The starting design is a nanobody of 120 residues, modelled against a DUF493 domain-containing protein from Deferribacter. All structures and binding effects described here come from computational prediction, and none from work at the bench.

Target sequence: MKGIDKQKIKDLIDFPVIYTFKIIGVNSDSFILDVEGIFSQKEILSLKWEKSRLNKYISATVIVEISNEDELIAYYEKIKAIKEVKYFL

Starting nanobody sequence: QVQLVETGGGLVQAGGSLRLSCAASGNIIFILETGWFRQAPGKQRELVAAIDVDGDTDYADSVKGRFTISRDNTKGSVYLQMNSLKPEDTAVYYCAADLIDYGGQLNFYWGRGTQVTVSS

The two are predicted to dock like this:
């Protein structure tokens, strides 16, 4: 599986790339800290937070440089594992 | 791009029932929460009921026990069942939602509203 997925990523993306993650979850301190923790070892080029109108949810737009397909996959796995995440791109 | 459309409003006698429907269409990736709001003449628009992506619901005190919000996960429609209606429930009812559109942007959208009139 990962070999096939990696080759499709390599076919679609030229690395290194300036990549935008969009991560939406519960508007809680723990979710916010989880998102920030995932990117703690990266130079964050941009980080924007937007709350939902009814204030239950919050969206992070995170822009970082991603060096290769393995790194990209690893970030998505970490994002998927966040307890309070509801959606991500 | 994104459109919310309410149906099911009308004239009903006190004590009666109505069921409002909200259909969402357009460039929607994911709906986080849908709410019903109402606005009576000369009043501010107020939240009546909301249902989130997990199915958790919330109600205004004035409608608790009489109104039920629900979602058809197959069709994505959101409903407001209004029972034991009172003249003070007379208002324009609006569907609204926090959602993620095709740009990946978290945005809030309003429907056009549907009139509910409860006669004594």
């Amino acid at each position: 599986m990962k070999g096939i997925d990696k080759q499709k990523i390599k076919d679609l993306i030229d690395f290194p790339v300036i990549y935008t993650f969009k991560i939406i979850g519960v508007n809680s301190d723990s979710f916010i800290l989880d998102v920030e923790g995932i990117f703690s070892q990266k130079e964050i080029l941009s980080l924007k937070w937007e709350k939902s109108r009814l204030n239950k949810y919050i969206s992070a737009t995170v822009i970082v440089e991603i060096s290769n397909e393995d790194e990209l996959i690893a970030y998505y796995e970490k994002i998927k594992a966040i307890k309070e995440v509801k959606y991500f791109l | 791009q994104v459109q919310l459309v309410e149906t099911g409003g009308g004239l009903v006698q006190a004590g009666g029932s109505l069921r409002l429907s909200c259909a969402a269409s357009g460039n929607i990736i994911f709906i986080l929460e849908t709410g019903w709001f109402r606005q009576a003449p000369g009043k501010q628009r107020e939240l009546v009921a909301a249902i989130d992506v997990d199915g958790d619901t919330d109600y205004a005190d004035s409608v608790k026990g009489r109104f039920t919000i629900s979602r058809d996960n197959t069709k994505g429609s959101v409903y407001l069942q209004m029972n034991s209606l009172k003249p003070e429930d007379t208002a324009v009812y609006y569907c609204a939602a926090d959602l993620i559109d095709y740009g990946g942007q978290l945005n809030f959208y309003w429907g056009r509203g549907t009139q509910v009139t409860v006669s004594s």

Numbering runs sequentially along each chain, without an antibody scheme. The nanobody sits across the target's strands and the loop from Ser52 to Lys56. In CDR1, Ile29 and Phe30 rest on the target's Tyr87, Leu32 meets its Ile24 and Tyr57, and Glu33 pairs with its Lys56. In CDR2, Asp52 and Asp54 form salt bridges with the target's Lys56 and Lys86, respectively. CDR3 runs from the target's Lys22, Ile24 and Tyr87 to its loop. Each candidate is made from, and compared with, the current lead, which is initially this design.

The first candidate combines I29F and D98N. The binder's Ile29 rests on the target's Tyr87, while Asp98 lies against the target's Ser52 and Arg53 and hydrogen-bonds to the backbone of Arg53 and Leu54. The pair is predicted to weaken binding sharply, and no reliable complex emerges. An amide may grip that backbone less well than a carboxylate, though the bulkier Phe29 could also be responsible.

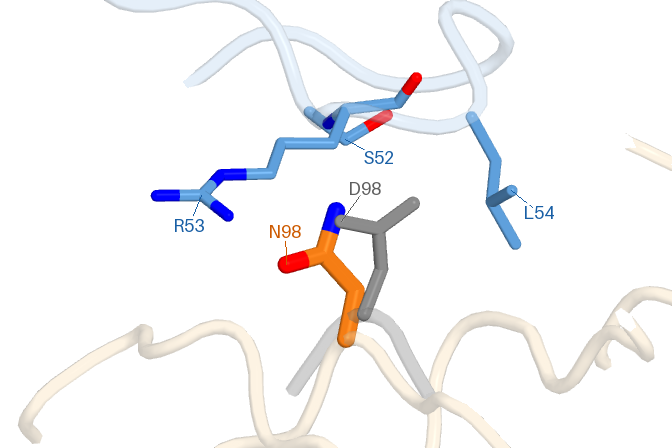
D98N beside the target's Ser52, Arg53 and Leu54, with the old side chain gray, the new one orange and target residues blue. The close-ups each come from a single predicted structure, whose polar contacts are dashed; only those that persist from model to model count as bonds in the text.

Next come D56W and L106N. The binder's Asp56 only grazes the target's Lys56, and Leu106 sits on its Ser52 and Ser59. Binding is predicted to weaken greatly, with the nanobody's placement left uncertain. Losing a nonpolar contact at 106 and adding a large ring at 56 are both plausible causes.

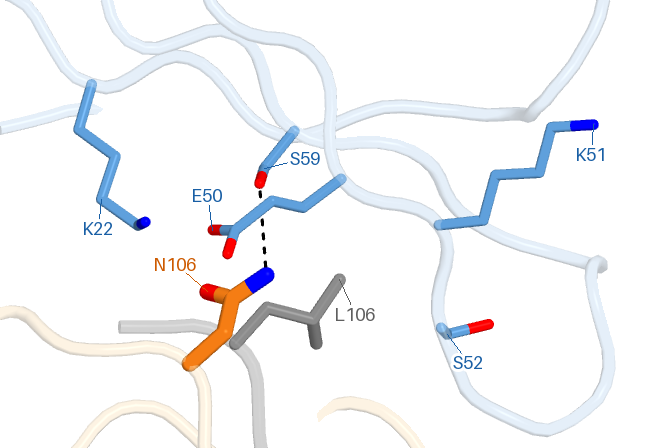
L106N with the target's Lys22, Glu50, Lys51, Ser52 and Ser59.

D54E lengthens the binder acid that pairs with the target's Lys86, and G104M adds a side chain where glycine brushes its Lys22 and Leu89. This candidate is predicted to weaken binding. Glu54 keeps the salt bridge, and Met104 meets the target's Leu89 while its backbone hydrogen-bonds to Lys22. However, the binder's Ile100 leaves the target's Tyr87, so the new contacts may come at the expense of CDR3's fit.

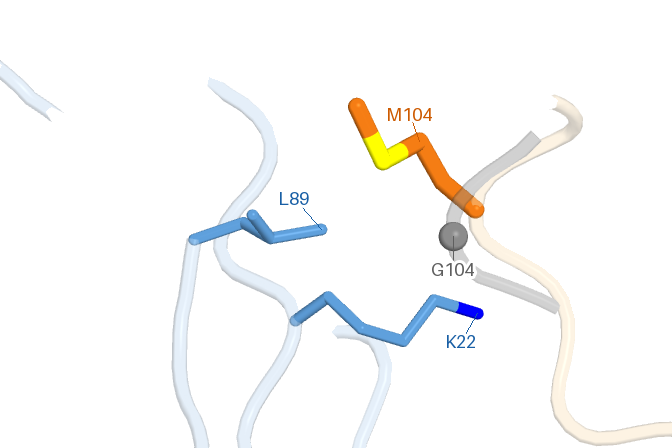
G104M with the target's Lys22 and Leu89.

D98F and G104P alter the binder's aspartate on the target's Ser52 to Leu54 stretch and the glycine near its Lys22 and Leu89. Together they are predicted to weaken binding severely, leaving no dependable arrangement to inspect. Phenylalanine cannot reproduce the aspartate's hydrogen bonds, and proline restricts the backbone, so either could disrupt CDR3.

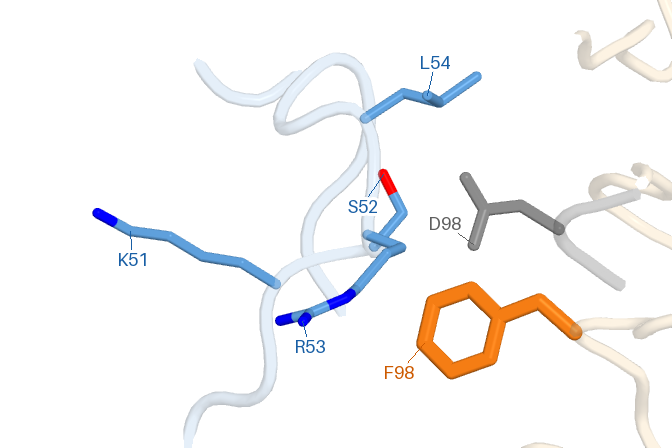
D98F with the target's Lys51, Ser52, Arg53 and Leu54.

The next swaps are V53A and F108Y. The binder's Val53 lightly contacts the target's Tyr57 and Lys86, and Phe108 lies against its Arg53 and Leu54. The candidate is predicted to weaken binding by a wide margin, and the model cannot place it with confidence. No contacts are available to explain why such modest changes cost so much.

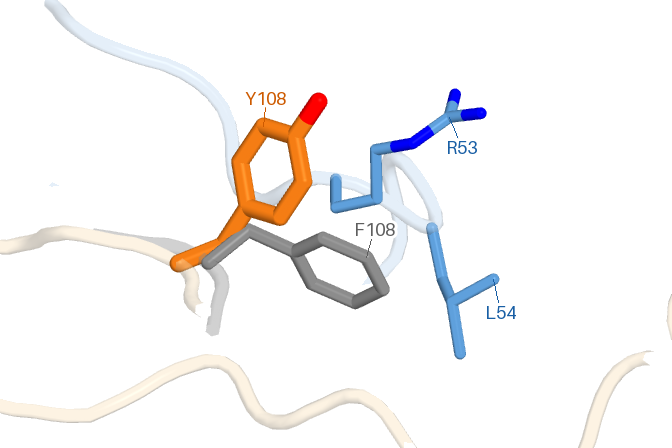
F108Y with the target's Arg53 and Leu54.

E33M is paired with G104E. The binder's Glu33 touches the target's Leu54 and forms a salt bridge with Lys56, while Gly104 skims its Lys22 and Leu89. These swaps are predicted to weaken binding. Met33 lies against the target's Leu54, Lys56 and Tyr57, and Glu104 reaches Leu89, with a backbone hydrogen bond to Lys22. The salt bridge is gone, and the binder's Leu106 loses the target's Ser59. The added packing apparently does not repay these losses.

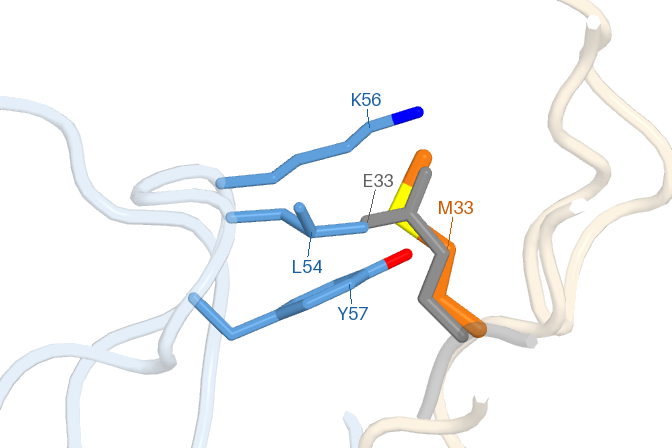
E33M with the target's Leu54, Lys56 and Tyr57.

D52T and Q105D follow. The binder's Asp52 pairs with the target's Lys56 and hydrogen-bonds to its Tyr57, whereas Gln105 hardly reaches its Lys22 and Glu50. This combination is predicted to strengthen binding and becomes the current lead. Thr52 rests against the target's Lys56 and Tyr57, the binder's Asp58 takes over the salt bridge to Lys56, and Asp105 forms a new one with Lys22. The binder's Phe30 slips off the target's Tyr87. Pairing another lysine while keeping Lys56 satisfied may explain the gain, although neither swap is tested alone.

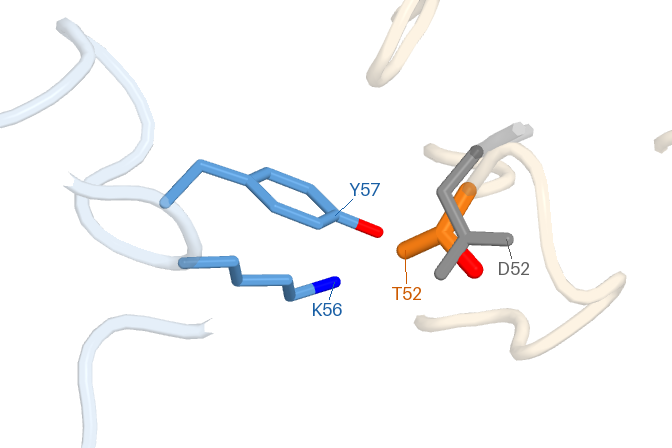
D52T with the target's Lys56 and Tyr57.

I100V, on its own, trims the binder side chain that contacts the target's Ile24 and Tyr87. It is predicted to leave binding essentially unchanged, and the lead keeps isoleucine. Valine reaches the same residues, which suggests that a slightly smaller branched hydrocarbon serves equally well.

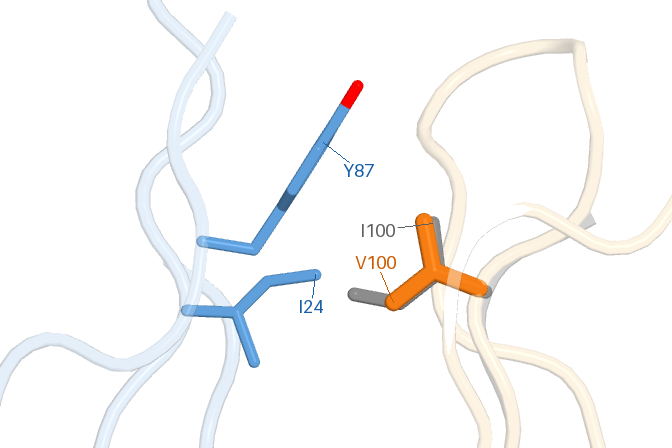
I100V with the target's Ile24 and Tyr87.

G104K comes with F108S. The binder's Gly104 lies at the edge of the target's Lys22, Ile24 and Leu89, and Phe108 covers its Arg53 and Leu54. A large weakening of binding is predicted. Lys104 contacts the target's Lys22 and Leu89, while Ser108 retains only Arg53, which the binder's Trp110 now also touches. Uncovering the target's Leu54 is a likely cost, as is bringing another positive charge near its Lys22.

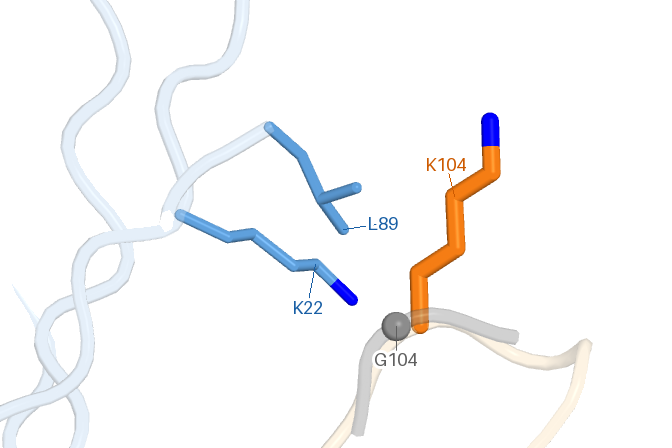
G104K with the target's Lys22 and Leu89.

T52V and D98N change the binder's threonine against the target's Lys56 and Tyr57, and the aspartate bonded to the backbone of its Arg53 and Leu54. The candidate is predicted to weaken binding drastically and yields no trustworthy pose. Every replacement of Asp98 has ended this way, pointing to a need for its carboxylate, though each has been accompanied by another swap.

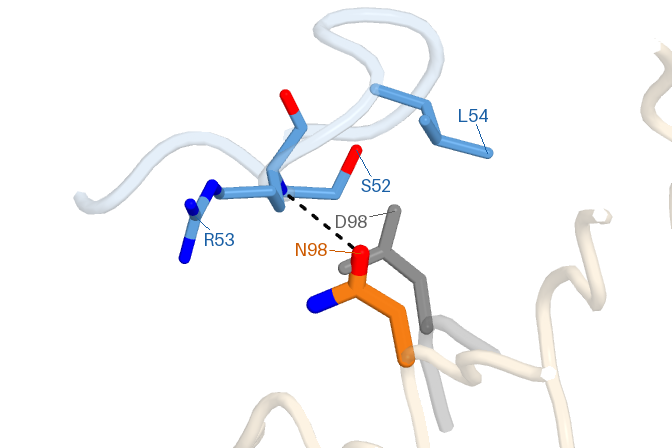
D98N with the target's Ser52, Arg53 and Leu54.

L106I moves the branch point of the binder side chain that sits on the target's Ser52 and Ser59. This single swap is predicted to strengthen binding and is carried forward. Ile106 keeps both serines and adds the target's Ile24 and Tyr57. The neighbouring binder Asp105 gains a hydrogen bond to the target's Ser59, though it also approaches the like-charged Glu50. With size and nonpolar character unchanged, a better match of shape is the likely reason.

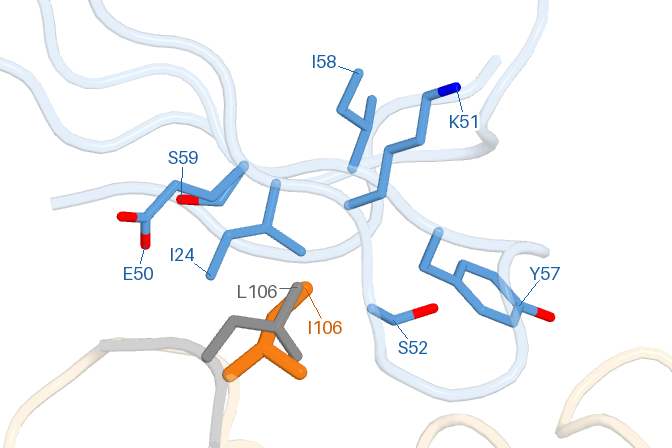
L106I with the target's Ile24, Glu50, Lys51, Ser52, Tyr57, Ile58 and Ser59.

I29V and G104A are tried together. The binder's Ile29 rests on the target's Tyr87, and Gly104 grazes its Lys22, Ile24, Tyr87 and Leu89. The model predicts that they weaken binding. Val29 still meets the tyrosine, and Ala104 makes only faint contact. The binder's Ile106 gains the target's Ile58, but Asp105 loses its hydrogen bond to Ser59 and moves from Glu50. These small, mixed changes do not clearly explain the result.

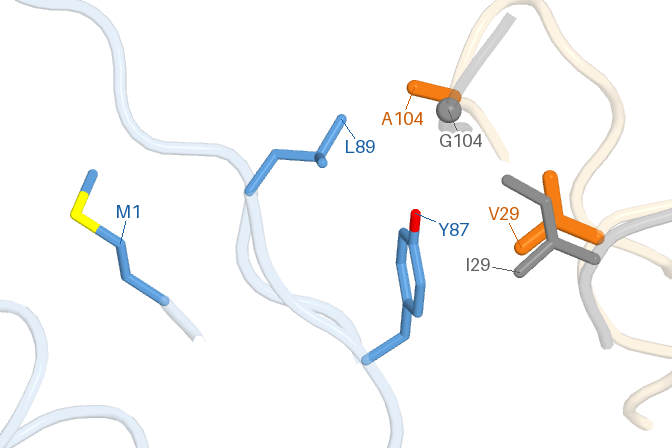
G104A and I29V with the target's Met1, Tyr87 and Leu89.

E33K and D105S replace the binder acids that form salt bridges with the target's Lys56 and Lys22, respectively. Binding is predicted to weaken steeply, and no convincing complex forms. The likely reason is electrostatic: serine cannot balance a lysine's charge, and Lys33 would repel its former partner.

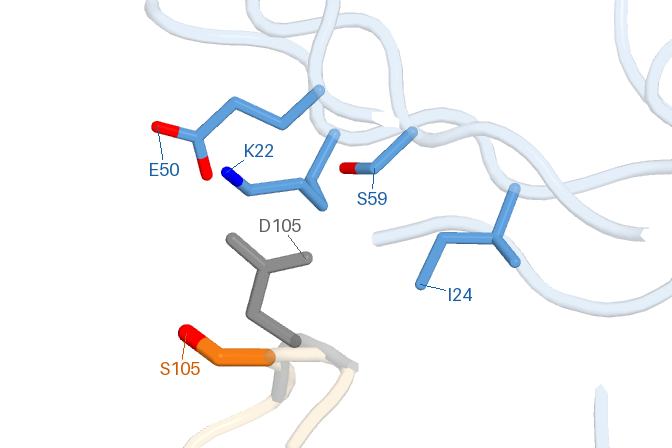
D105S, with the variant laid onto the earlier design's pose, near the target's Lys22, Ile24, Glu50 and Ser59.

Next are F30Y and I100R. The binder's Phe30 now just brushes the target's Lys86, and Ile100 contacts its Ile24 and Tyr87. This pair is predicted to weaken binding heavily, with the docking left unresolved. A long, positive arginine probably suits a nonpolar patch flanked by lysines poorly, although Tyr30 may contribute.

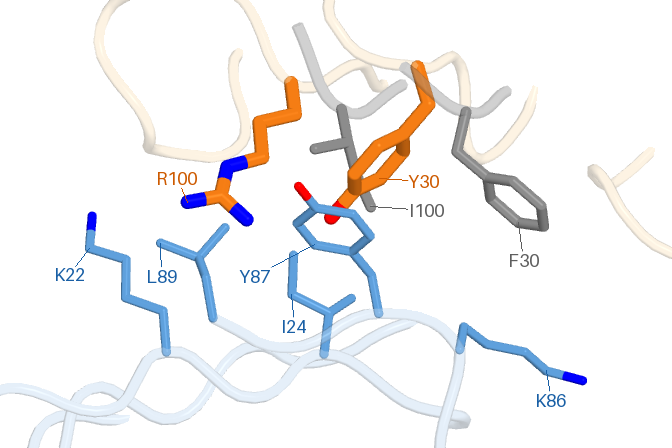
I100R and F30Y with the target's Lys22, Ile24, Lys86, Tyr87 and Leu89.

V53I enlarges a binder residue in light contact with the target's Tyr57 and Lys86. Predicted binding stays about level, and the swap is not kept. Ile53 only skims the tyrosine. The binder's Phe30 settles against the target's Lys86 and Tyr87 while Ile106 loses Ser59, so gains and losses may cancel.

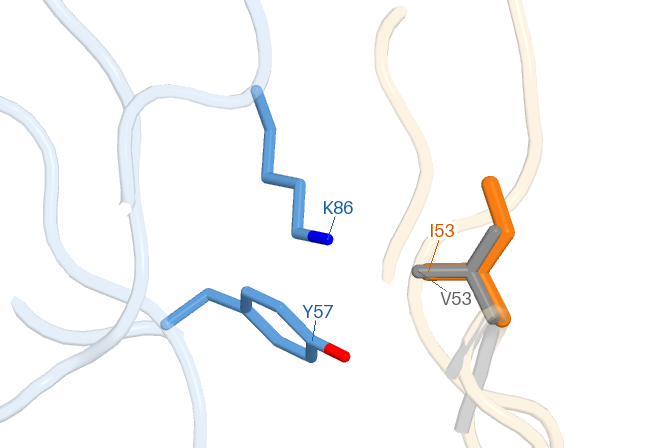
V53I with the target's Tyr57 and Lys86.

I29F and F108D alter the binder's contact with the target's Tyr87 and the ring over its Arg53 and Leu54. They are predicted to weaken binding markedly. Phe29 stays on the tyrosine, and Asp108 forms a salt bridge with the target's Arg53 but gives up Leu54. The binder's Glu33 trades its salt bridge with the target's Lys56 for a hydrogen bond to the Leu54 backbone. A new charge pair seems a poor substitute for the phenyl ring, though Phe29 may share the cost.

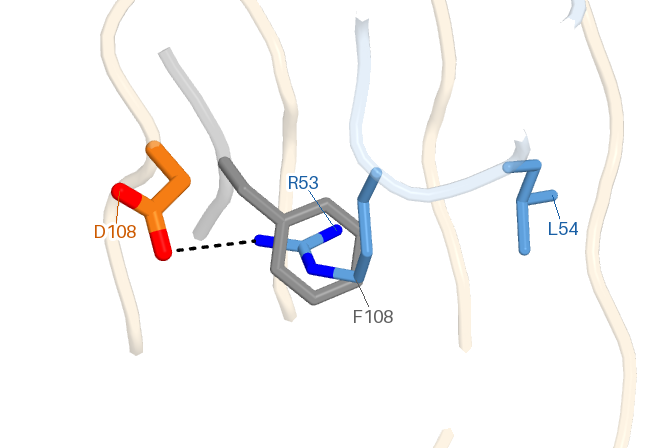
F108D with the target's Arg53 and Leu54.

F30M is combined with N107E. The binder's Phe30 grazes the target's Lys86, and Asn107 has no persistent contact with the target. The candidate is predicted to strengthen binding and becomes the current lead. Met30 lies against Lys86, while Glu107 still has no steady partner. The binder's Asp98 and Ile106 gain contact with the target's Leu54 and Ile58, respectively. Flexible methionine may fit the lysine's hydrocarbon stem better, and extra negative charge may suit this basic surface, but their effects cannot be separated.

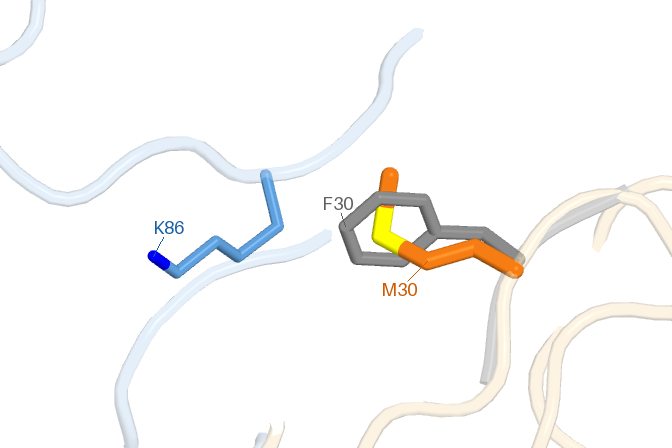
F30M with the target's Lys86.

I28Y and G104A change a binder isoleucine with no lasting target contact and the glycine bordering the target's Lys22, Ile24, Tyr87 and Leu89. Binding is predicted to be much the same, so neither swap is kept. Tyr28 finds no partner, while Ala104 now meets the target's Lys22, Tyr87 and Leu89. The binder's Asp54 and Gly103 gain hydrogen bonds to the target's Tyr57 and Lys22, but Met30 loses Lys86 and Asp105 loses Ser59, perhaps offsetting them.

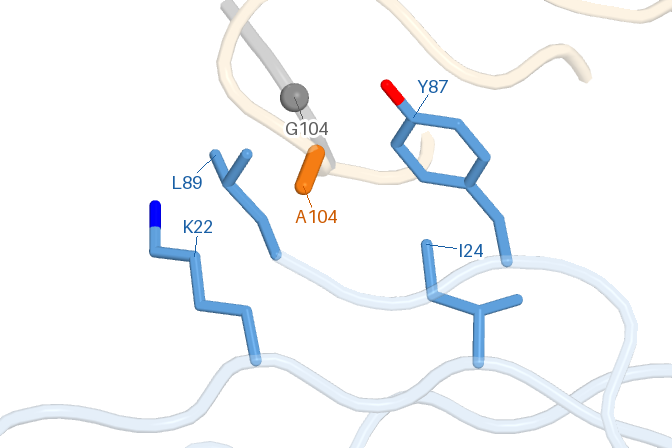
G104A with the target's Lys22, Ile24, Tyr87 and Leu89.

The best design overall carries F30M, D52T, Q105D, L106I and N107E. It is predicted to bind far more strongly than the starting nanobody, with a confidently modelled interface.

Final nanobody sequence: QVQLVETGGGLVQAGGSLRLSCAASGNIIMILETGWFRQAPGKQRELVAAITVDGDTDYADSVKGRFTISRDNTKGSVYLQMNSLKPEDTAVYYCAADLIDYGGDIEFYWGRGTQVTVSS

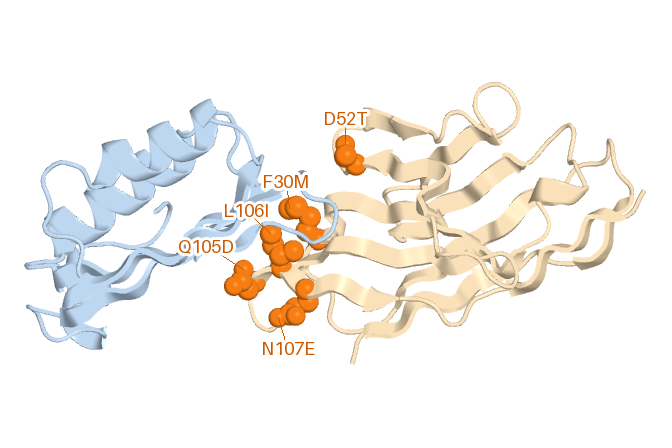
The final complex, with the target pale blue, the binder pale orange and the side chains that differ from the start as orange spheres.

Against this target, the predictions favor acids placed beside its lysines: binder Asp105 at Lys22, Glu33 and Asp58 at Lys56, and Asp54 at Lys86. With the Lys56 pairing supplied, binder position 52 can be a threonine against the target's Tyr57. The target's loop appears to need binder Asp98 on the backbone of Arg53 and Leu54, with Phe108 over their side chains.

Among the nonpolar contacts, the predictions favor isoleucine at binder position 106, spanning the target's Ile24, Ser52, Tyr57, Ile58 and Ser59. They also favor isoleucine or valine at 100 against the target's Ile24 and Tyr87, and Ile29 on that same tyrosine. Met30 beside the target's Lys86 is supported only together with Glu107.

The changes to avoid, judged mostly from paired swaps, are replacing binder Asp98 or Phe108, removing the acids at 33 and 105, and putting polar or positive side chains at 100 or 106. Binder position 104 is safest as glycine, since alanine is at best neutral and every candidate with a larger residue there is predicted to weaken binding, even when that residue makes new contacts.